Designing a minibinder against a fungal YCII-related domain

A serine marks this site, sitting at the very end of a target helix, where the chain turns into a loop through a glycine. Nearby lie another helix and a long, polar loop. The target is a YCII-related domain-containing protein from leotiomyceta, possibly just one domain of it, and the binder is a helical minibinder of 67 residues. Every structure and every change in binding here is computed, not measured.

Target sequence: MPDWLVQIPDNRDHNGDPGGEIVLQARRDNLPAHAAHNKKHIEAGHVVVSGPLLASHDDEPLRPVGSAMVWKADSESQVRAWLEEDPYAKSGIWNLAMATVTPYLCAVRVPM

Starting binder sequence: SIEKKVEKYKTSEEKSKALMEMAKQSNDIEELKEILSVAEKKHGKNSFWYLKLKYYIEKKEKELLSN

Folding the sequences together gives this model.
Amino acid sequence: MPDWLVQIPDNRDHNGDPGGEIVLQARRDNLPAHAAHNKKHIEAGHVVVSGPLLASHDDEPLRPVGSAMVWKADSESQVRAWLEEDPYAKSGIWNLAMATVTPYLCAVRVPM
Amino acid sequence: SIEKKVEKYKTSEEKSKALMEMAKQSNDIEELKEILSVAEKKHGKNSFWYLKLKYYIEKKEKELLSN
């Protein structure tokens, strides 16, 4: 299965700023379901890198503004179908219309 | 009814945008409460769709009661 580099910005609060209080609350409320959904894909070998995109490394606490992932799937359409099933997509946290799914070659990956 | 008006939309995002537009047009506190109740039913209390609408409506209700 080929690799796909995925970057998904979050939807924005009323003021238009990324990583606003409302979307961050939604992220916290949906994190257990999101983690469970991703665990299934990780165990199936579909996701090999996953984590939030951050507004800055200097924020305390860290402030998510999106997600980045590396997927293994037979097509872009399969990746997009799996993303749509995620609690973060269903709840409206992710702006899938602005997501990028890019053909990728993961030439180096080391264990954490 | 608010619920009937949003059933014509296919996606959660479209329904959410319609509910937000209805909230922007309304100055009736009882109607605003109905709009938020429909959003809870359609999206769930933990969704970004619901929380974004709740923030707007609660702020608007506060302003209406202050005048």

The binder docks mainly through its fourth helix and the loop leading into it. These meet the target's Ser91 turn, the helix running from Ile22 to Asn30, and the loop that begins around Asn11.

The first variant is W49Y. Binder Trp49, early in the fourth helix, rests against target Ser91 and Gly92 and shares a backbone hydrogen bond with Ser91. The variant outperforms the starting design in silico and becomes the best design so far. Tyr49 keeps the same contacts, so they do not explain the gain; a smaller ring may simply sit more comfortably over the turn.

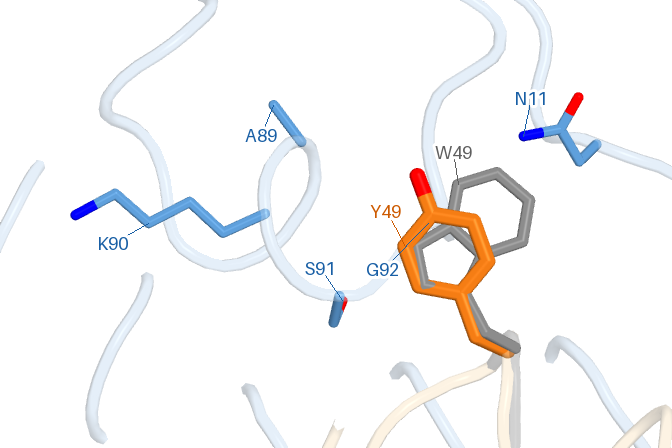
W49Y beside target Lys90, Ser91 and Gly92, with the old side chain gray, the new one orange and target residues blue. The close-ups each come from a single predicted structure, whose polar contacts are dashed; a bond that most other predictions lack is treated as absent in the text.

Y49L replaces that tyrosine, lying over target Ser91 and Gly92, with an aliphatic side chain. In silico it underperforms the best design so far by a wide margin. Leu49 retains the backbone bond and touches Gly92 but no longer lies against Ser91. A flat ring probably covers this turn better than branched methyl groups can.

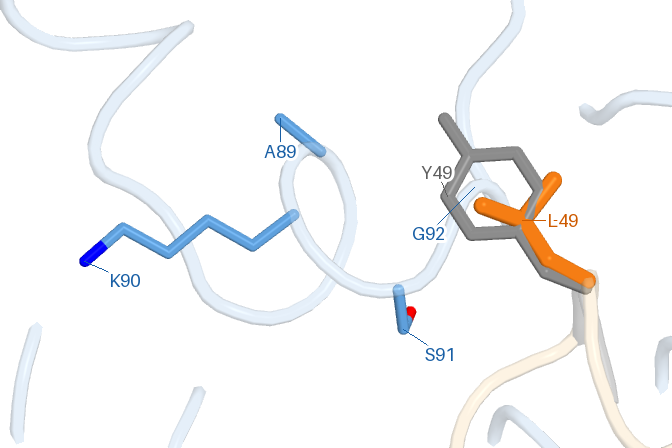
Y49L with target Ala89, Lys90, Ser91 and Gly92.

K52A shortens binder Lys52, which reaches from the fourth helix to the target's long loop, touching Asp13 and His14 and hydrogen bonding with His14 and the Arg12 backbone. The variant underperforms badly in silico. Ala52 only grazes Ile22, while binder Met20 loses target His14 and binder Phe48 loses target Ala26. The lysine seems to hold the loop against the binder.

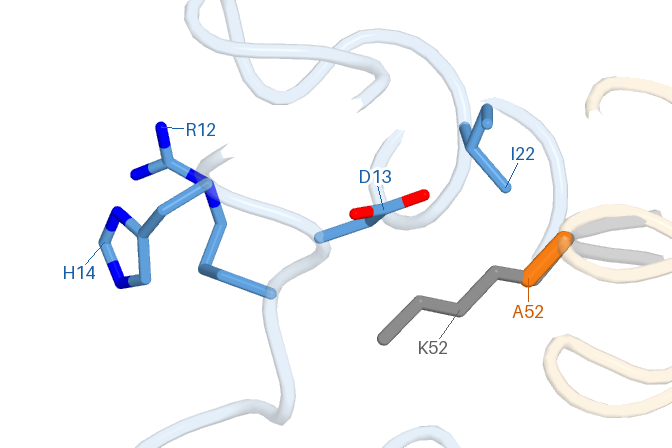
K52A with target Arg12, Asp13, His14 and Ile22.

F48S alters binder Phe48, at the start of the fourth helix. Its ring sits in a pocket lined by target Asn11, Arg12, Ile22, Val23, Ala26, Gly92 and Ile93, and its backbone bonds to that of Ser91. This one falls far short in silico, underperforming the best design so far. No reliable binding pose emerges, presumably because serine leaves the pocket empty.

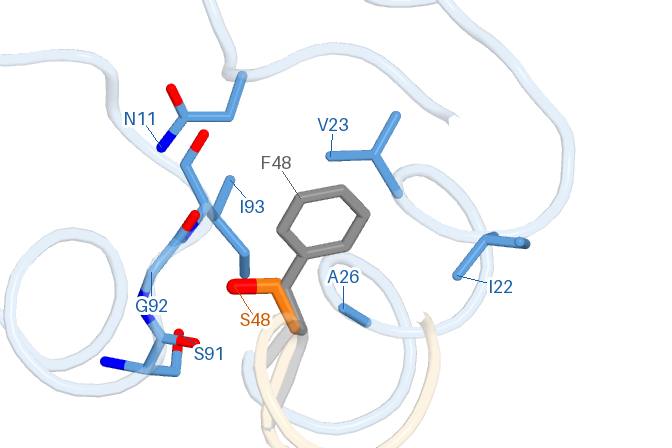
F48S laid onto the earlier design's pose, with target Ile22, Val23, Ala26 and Ile93.

With Y49T, threonine takes the place of the binder ring covering target Ser91 and Gly92. The variant heavily underperforms in silico, and its placement on the target is uncertain. Threonine offers little surface, and its branching next to the backbone is generally unfavorable in helices; either could contribute.

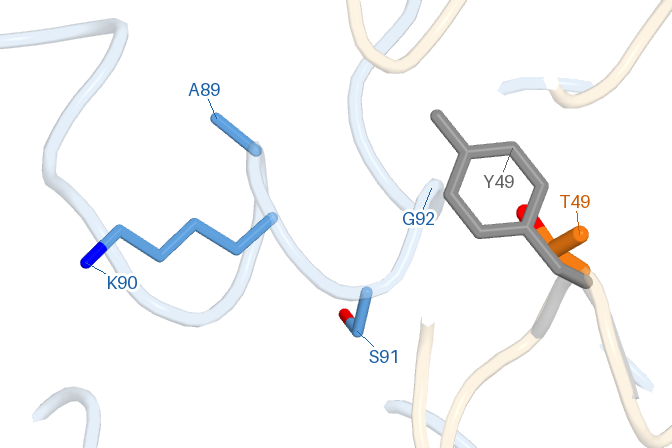
Y49T with target Lys90, Ser91 and Gly92.

M20G removes the side chain of binder Met20, which touches target His14 from the second helix. In silico the variant performs about level with the best design so far, and Met20 is kept. Gly20 makes no persistent contact, but binder Tyr56 now meets His14. The methionine contact appears dispensable, perhaps because the tyrosine can substitute.

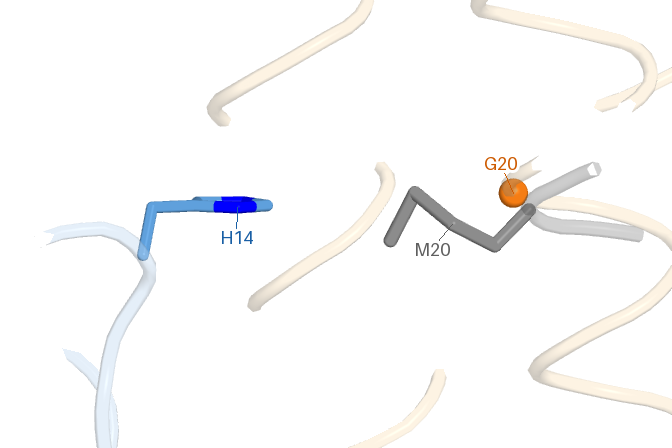
M20G with target His14.

F48W enlarges the binder ring that sits among target Ile22, Val23, Ala26 and Ile93. The result underperforms sharply in silico. Trp48 gains Asp13 but loses Ala26 and Ile93. Elsewhere, binder Tyr49 loses its bond to Ser91, Lys52 its bond to Arg12, and Met20 its contact with His14. The indole is probably too bulky to seat without displacing its neighbors.

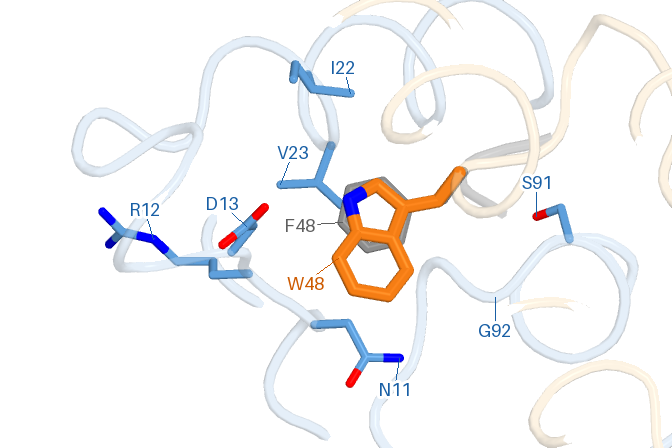
F48W with target Asp13, Ile22, Val23 and Ser91.

K52R keeps the positive charge of the binder lysine that engages target Arg12, Asp13 and His14. It underperforms the best design so far by a long way in silico. Arg52 merely brushes Arg12 and Ile22, and binder Met20 again parts from His14. Charge alone seems insufficient, and the broad guanidinium group may not fit where lysine's compact amine does.

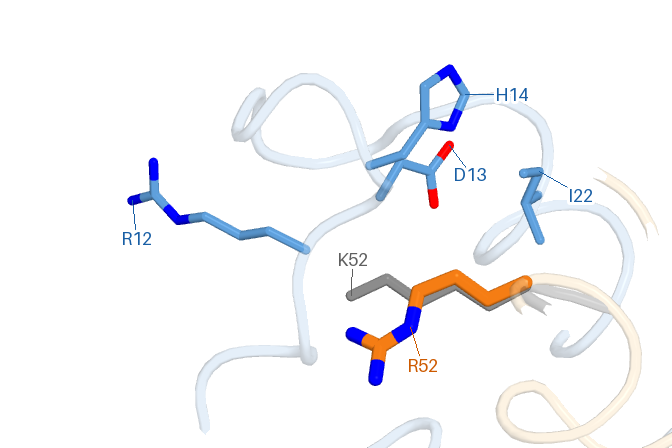
K52R with target Arg12, Asp13, His14 and Ile22.

N46L moves to the binder loop before the fourth helix. There Asn46 touches target Asp29 and hydrogen bonds to target Asn30 through both backbone and side chain. In silico, the variant underperforms severely, and no convincing complex is predicted. Leucine puts a nonpolar group against a polar patch, and may also disturb the way the loop enters the helix.

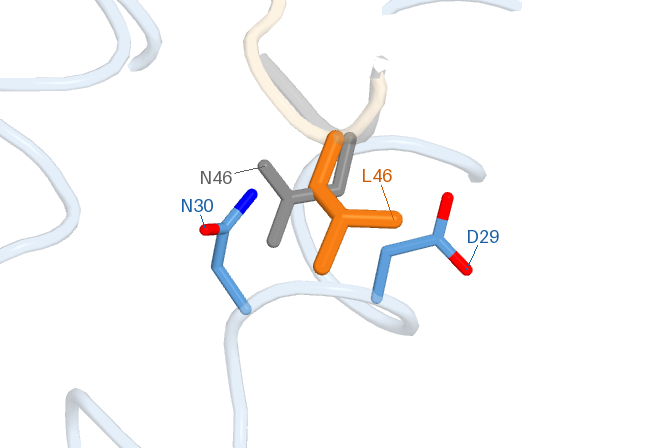
N46L with target Asp29 and Asn30.

Y49N puts a small amide in place of the binder tyrosine over target Ser91 and Gly92. It greatly underperforms in silico. Asn49 keeps only the backbone bond to Ser91, and binder Phe48 slips away from Ala26. This suggests that the bond needs the support of side-chain packing.

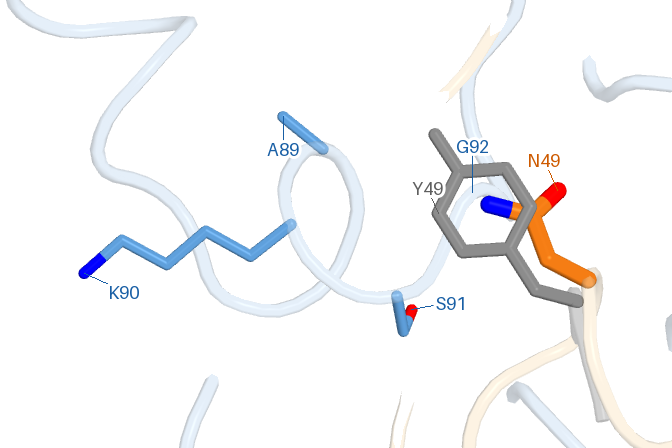
Y49N with target Lys90, Ser91 and Gly92.

F48Q offers glutamine to the pocket where binder Phe48 meets target Ile22, Val23 and Ile93. The variant lands far behind, underperforming in silico, with no dependable docking arrangement. Glutamine is longer than serine, but a flexible polar chain is likely a poor replacement for a ring against these nonpolar walls.

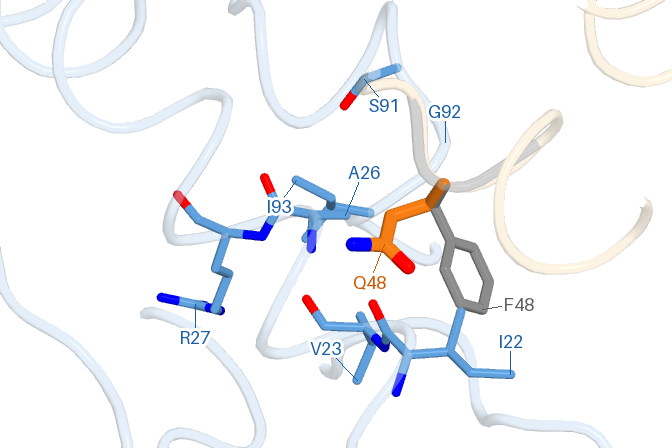
F48Q laid onto the earlier design's pose, with target Ile22, Val23, Ala26 and Ile93.

L51I swaps binder Leu51, which leans on target Ala26 from the fourth helix, for its isomer. In silico this underperforms the best design so far dramatically, and the pose is left in doubt. One modest contact hardly explains so large a loss. Moving the branch toward the backbone may crowd the interface or strain the binder helix.

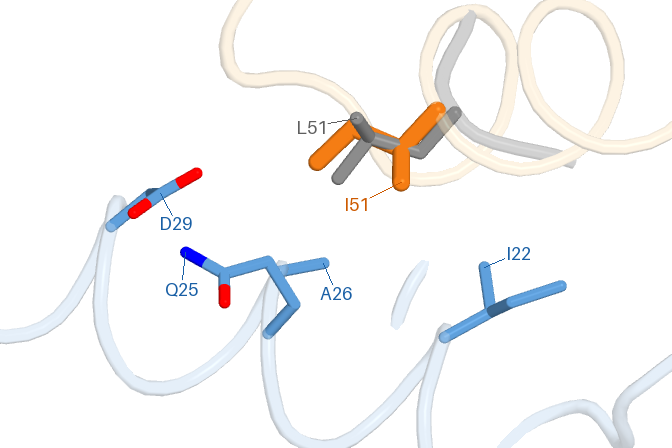
L51I with target Ile22, Gln25, Ala26 and Asp29.

Y49D brings a negative charge to the binder position covering target Ser91 and Gly92. The variant underperforms steeply in silico and finds no well-defined pose. Like leucine, threonine and asparagine, aspartate lacks a ring, and its charge may also be unwelcome near the carbonyls at the end of a target helix.

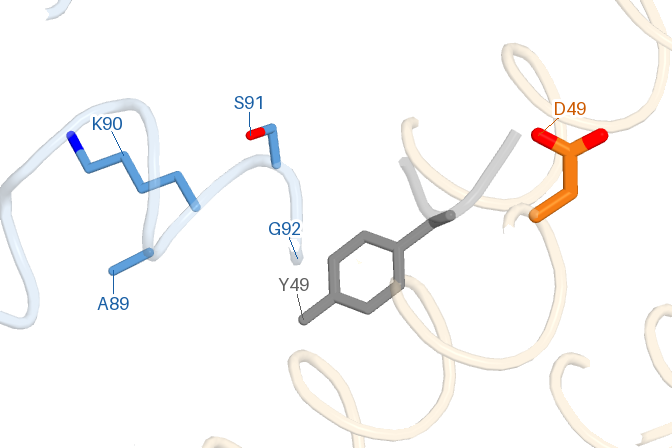
Y49D with target Lys90, Ser91 and Gly92.

N46F places a ring where binder Asn46 touches target Asp29 and bonds to Asn30. It underperforms the best design so far in silico, and by a great deal. The complex cannot be modelled with confidence. Together with leucine, this points to a position that dislikes hydrophobic bulk, whether because of the target or the binder's own loop.

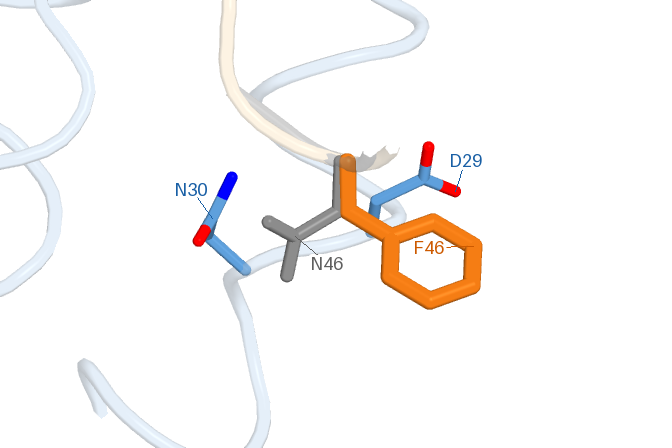
N46F laid onto the earlier design's pose, with target Asp29 and Asn30.

F48Y adds a hydroxyl to the binder ring lodged between target Asn11, Ile22, Val23 and Ile93. The variant outperforms the best design so far in silico and takes its place, with Tyr49 carried along. Tyr48 preserves the nonpolar contacts and adds hydrogen bonds to target Asp17 and the Asp13 backbone. Binder Lys52 trades its Arg12 bond for a salt bridge with Asp13 and contact with Gly16, and binder Lys24 reaches target Asn15. Meanwhile binder Met20 leaves His14 and Asn46 leaves Asp29. The likely gain is that the ring still fills the pocket while its hydroxyl secures the polar loop.

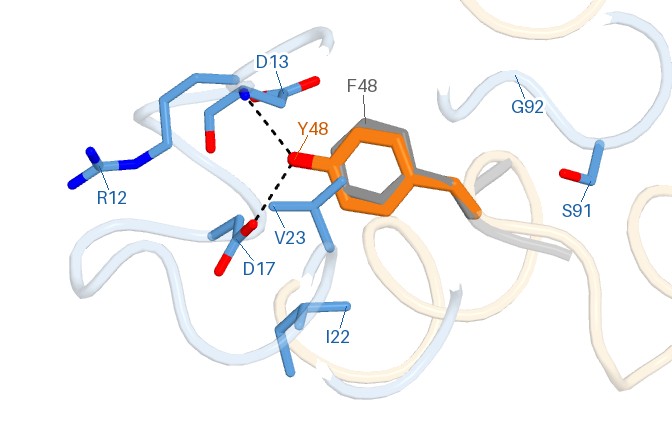
F48Y with target Asp13, Asp17, Ile22 and Val23.

K52Y replaces the binder lysine that now touches target Gly16 and pairs with Asp13. In silico the variant drastically underperforms the best design so far, and no trustworthy pose results. Tyrosine cannot form the salt bridge. Given the alanine and arginine results, the loop probably needs both a charge and a slender chain to deliver it.

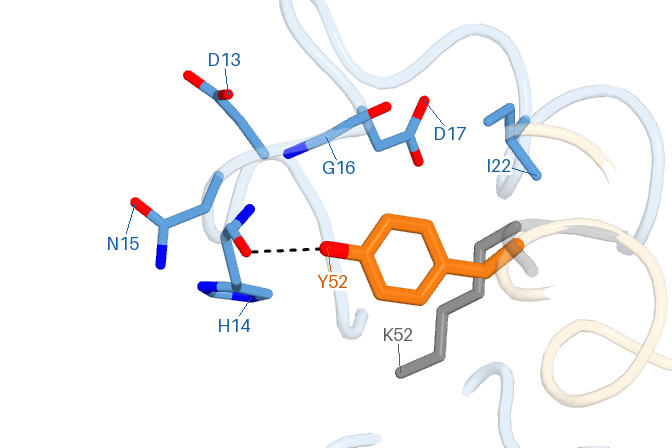
K52Y with target Asp13, His14, Gly16 and Asp17.

The best design overall carries F48Y+W49Y. It far outperforms the starting design in silico, and its interface is predicted with confidence.

Final binder sequence: SIEKKVEKYKTSEEKSKALMEMAKQSNDIEELKEILSVAEKKHGKNSYYYLKLKYYIEKKEKELLSN

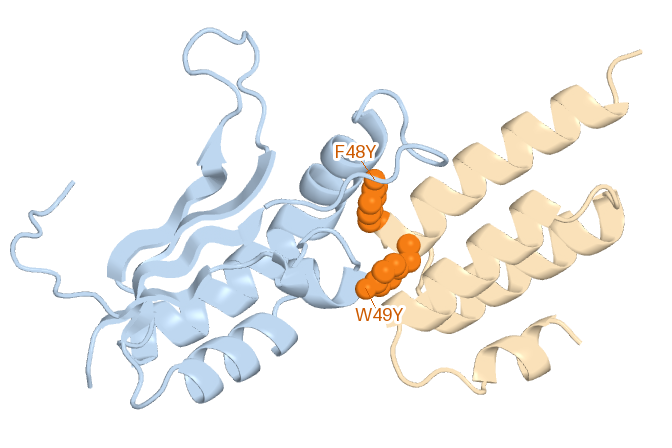
The whole final complex, with the target pale blue, the binder pale orange and the side chains changed from the start as orange spheres.

For this target, the predictions favor neighboring aromatic rings at the start of the binder's fourth helix, each with its backbone bonded to target Ser91. Position 48 wants a single ring against Ile22, Val23, Ala26 and Ile93, ideally tyrosine, which also bonds to Asp13 and Asp17; tryptophan, serine and glutamine are to be avoided. Position 49 wants a ring over Ser91 and Gly92, with tyrosine ahead of tryptophan and every nonaromatic residue tried far behind. Around them, the models favor lysine at 52 facing Asp13, even over arginine, leucine rather than isoleucine at 51 against Ala26, and asparagine rather than a bulky hydrophobe at 46 beside Asn30. Binder position 20 appears to matter little, while Lys24, Ser47, Tyr55 and Tyr56 make predicted contacts whose importance is untested.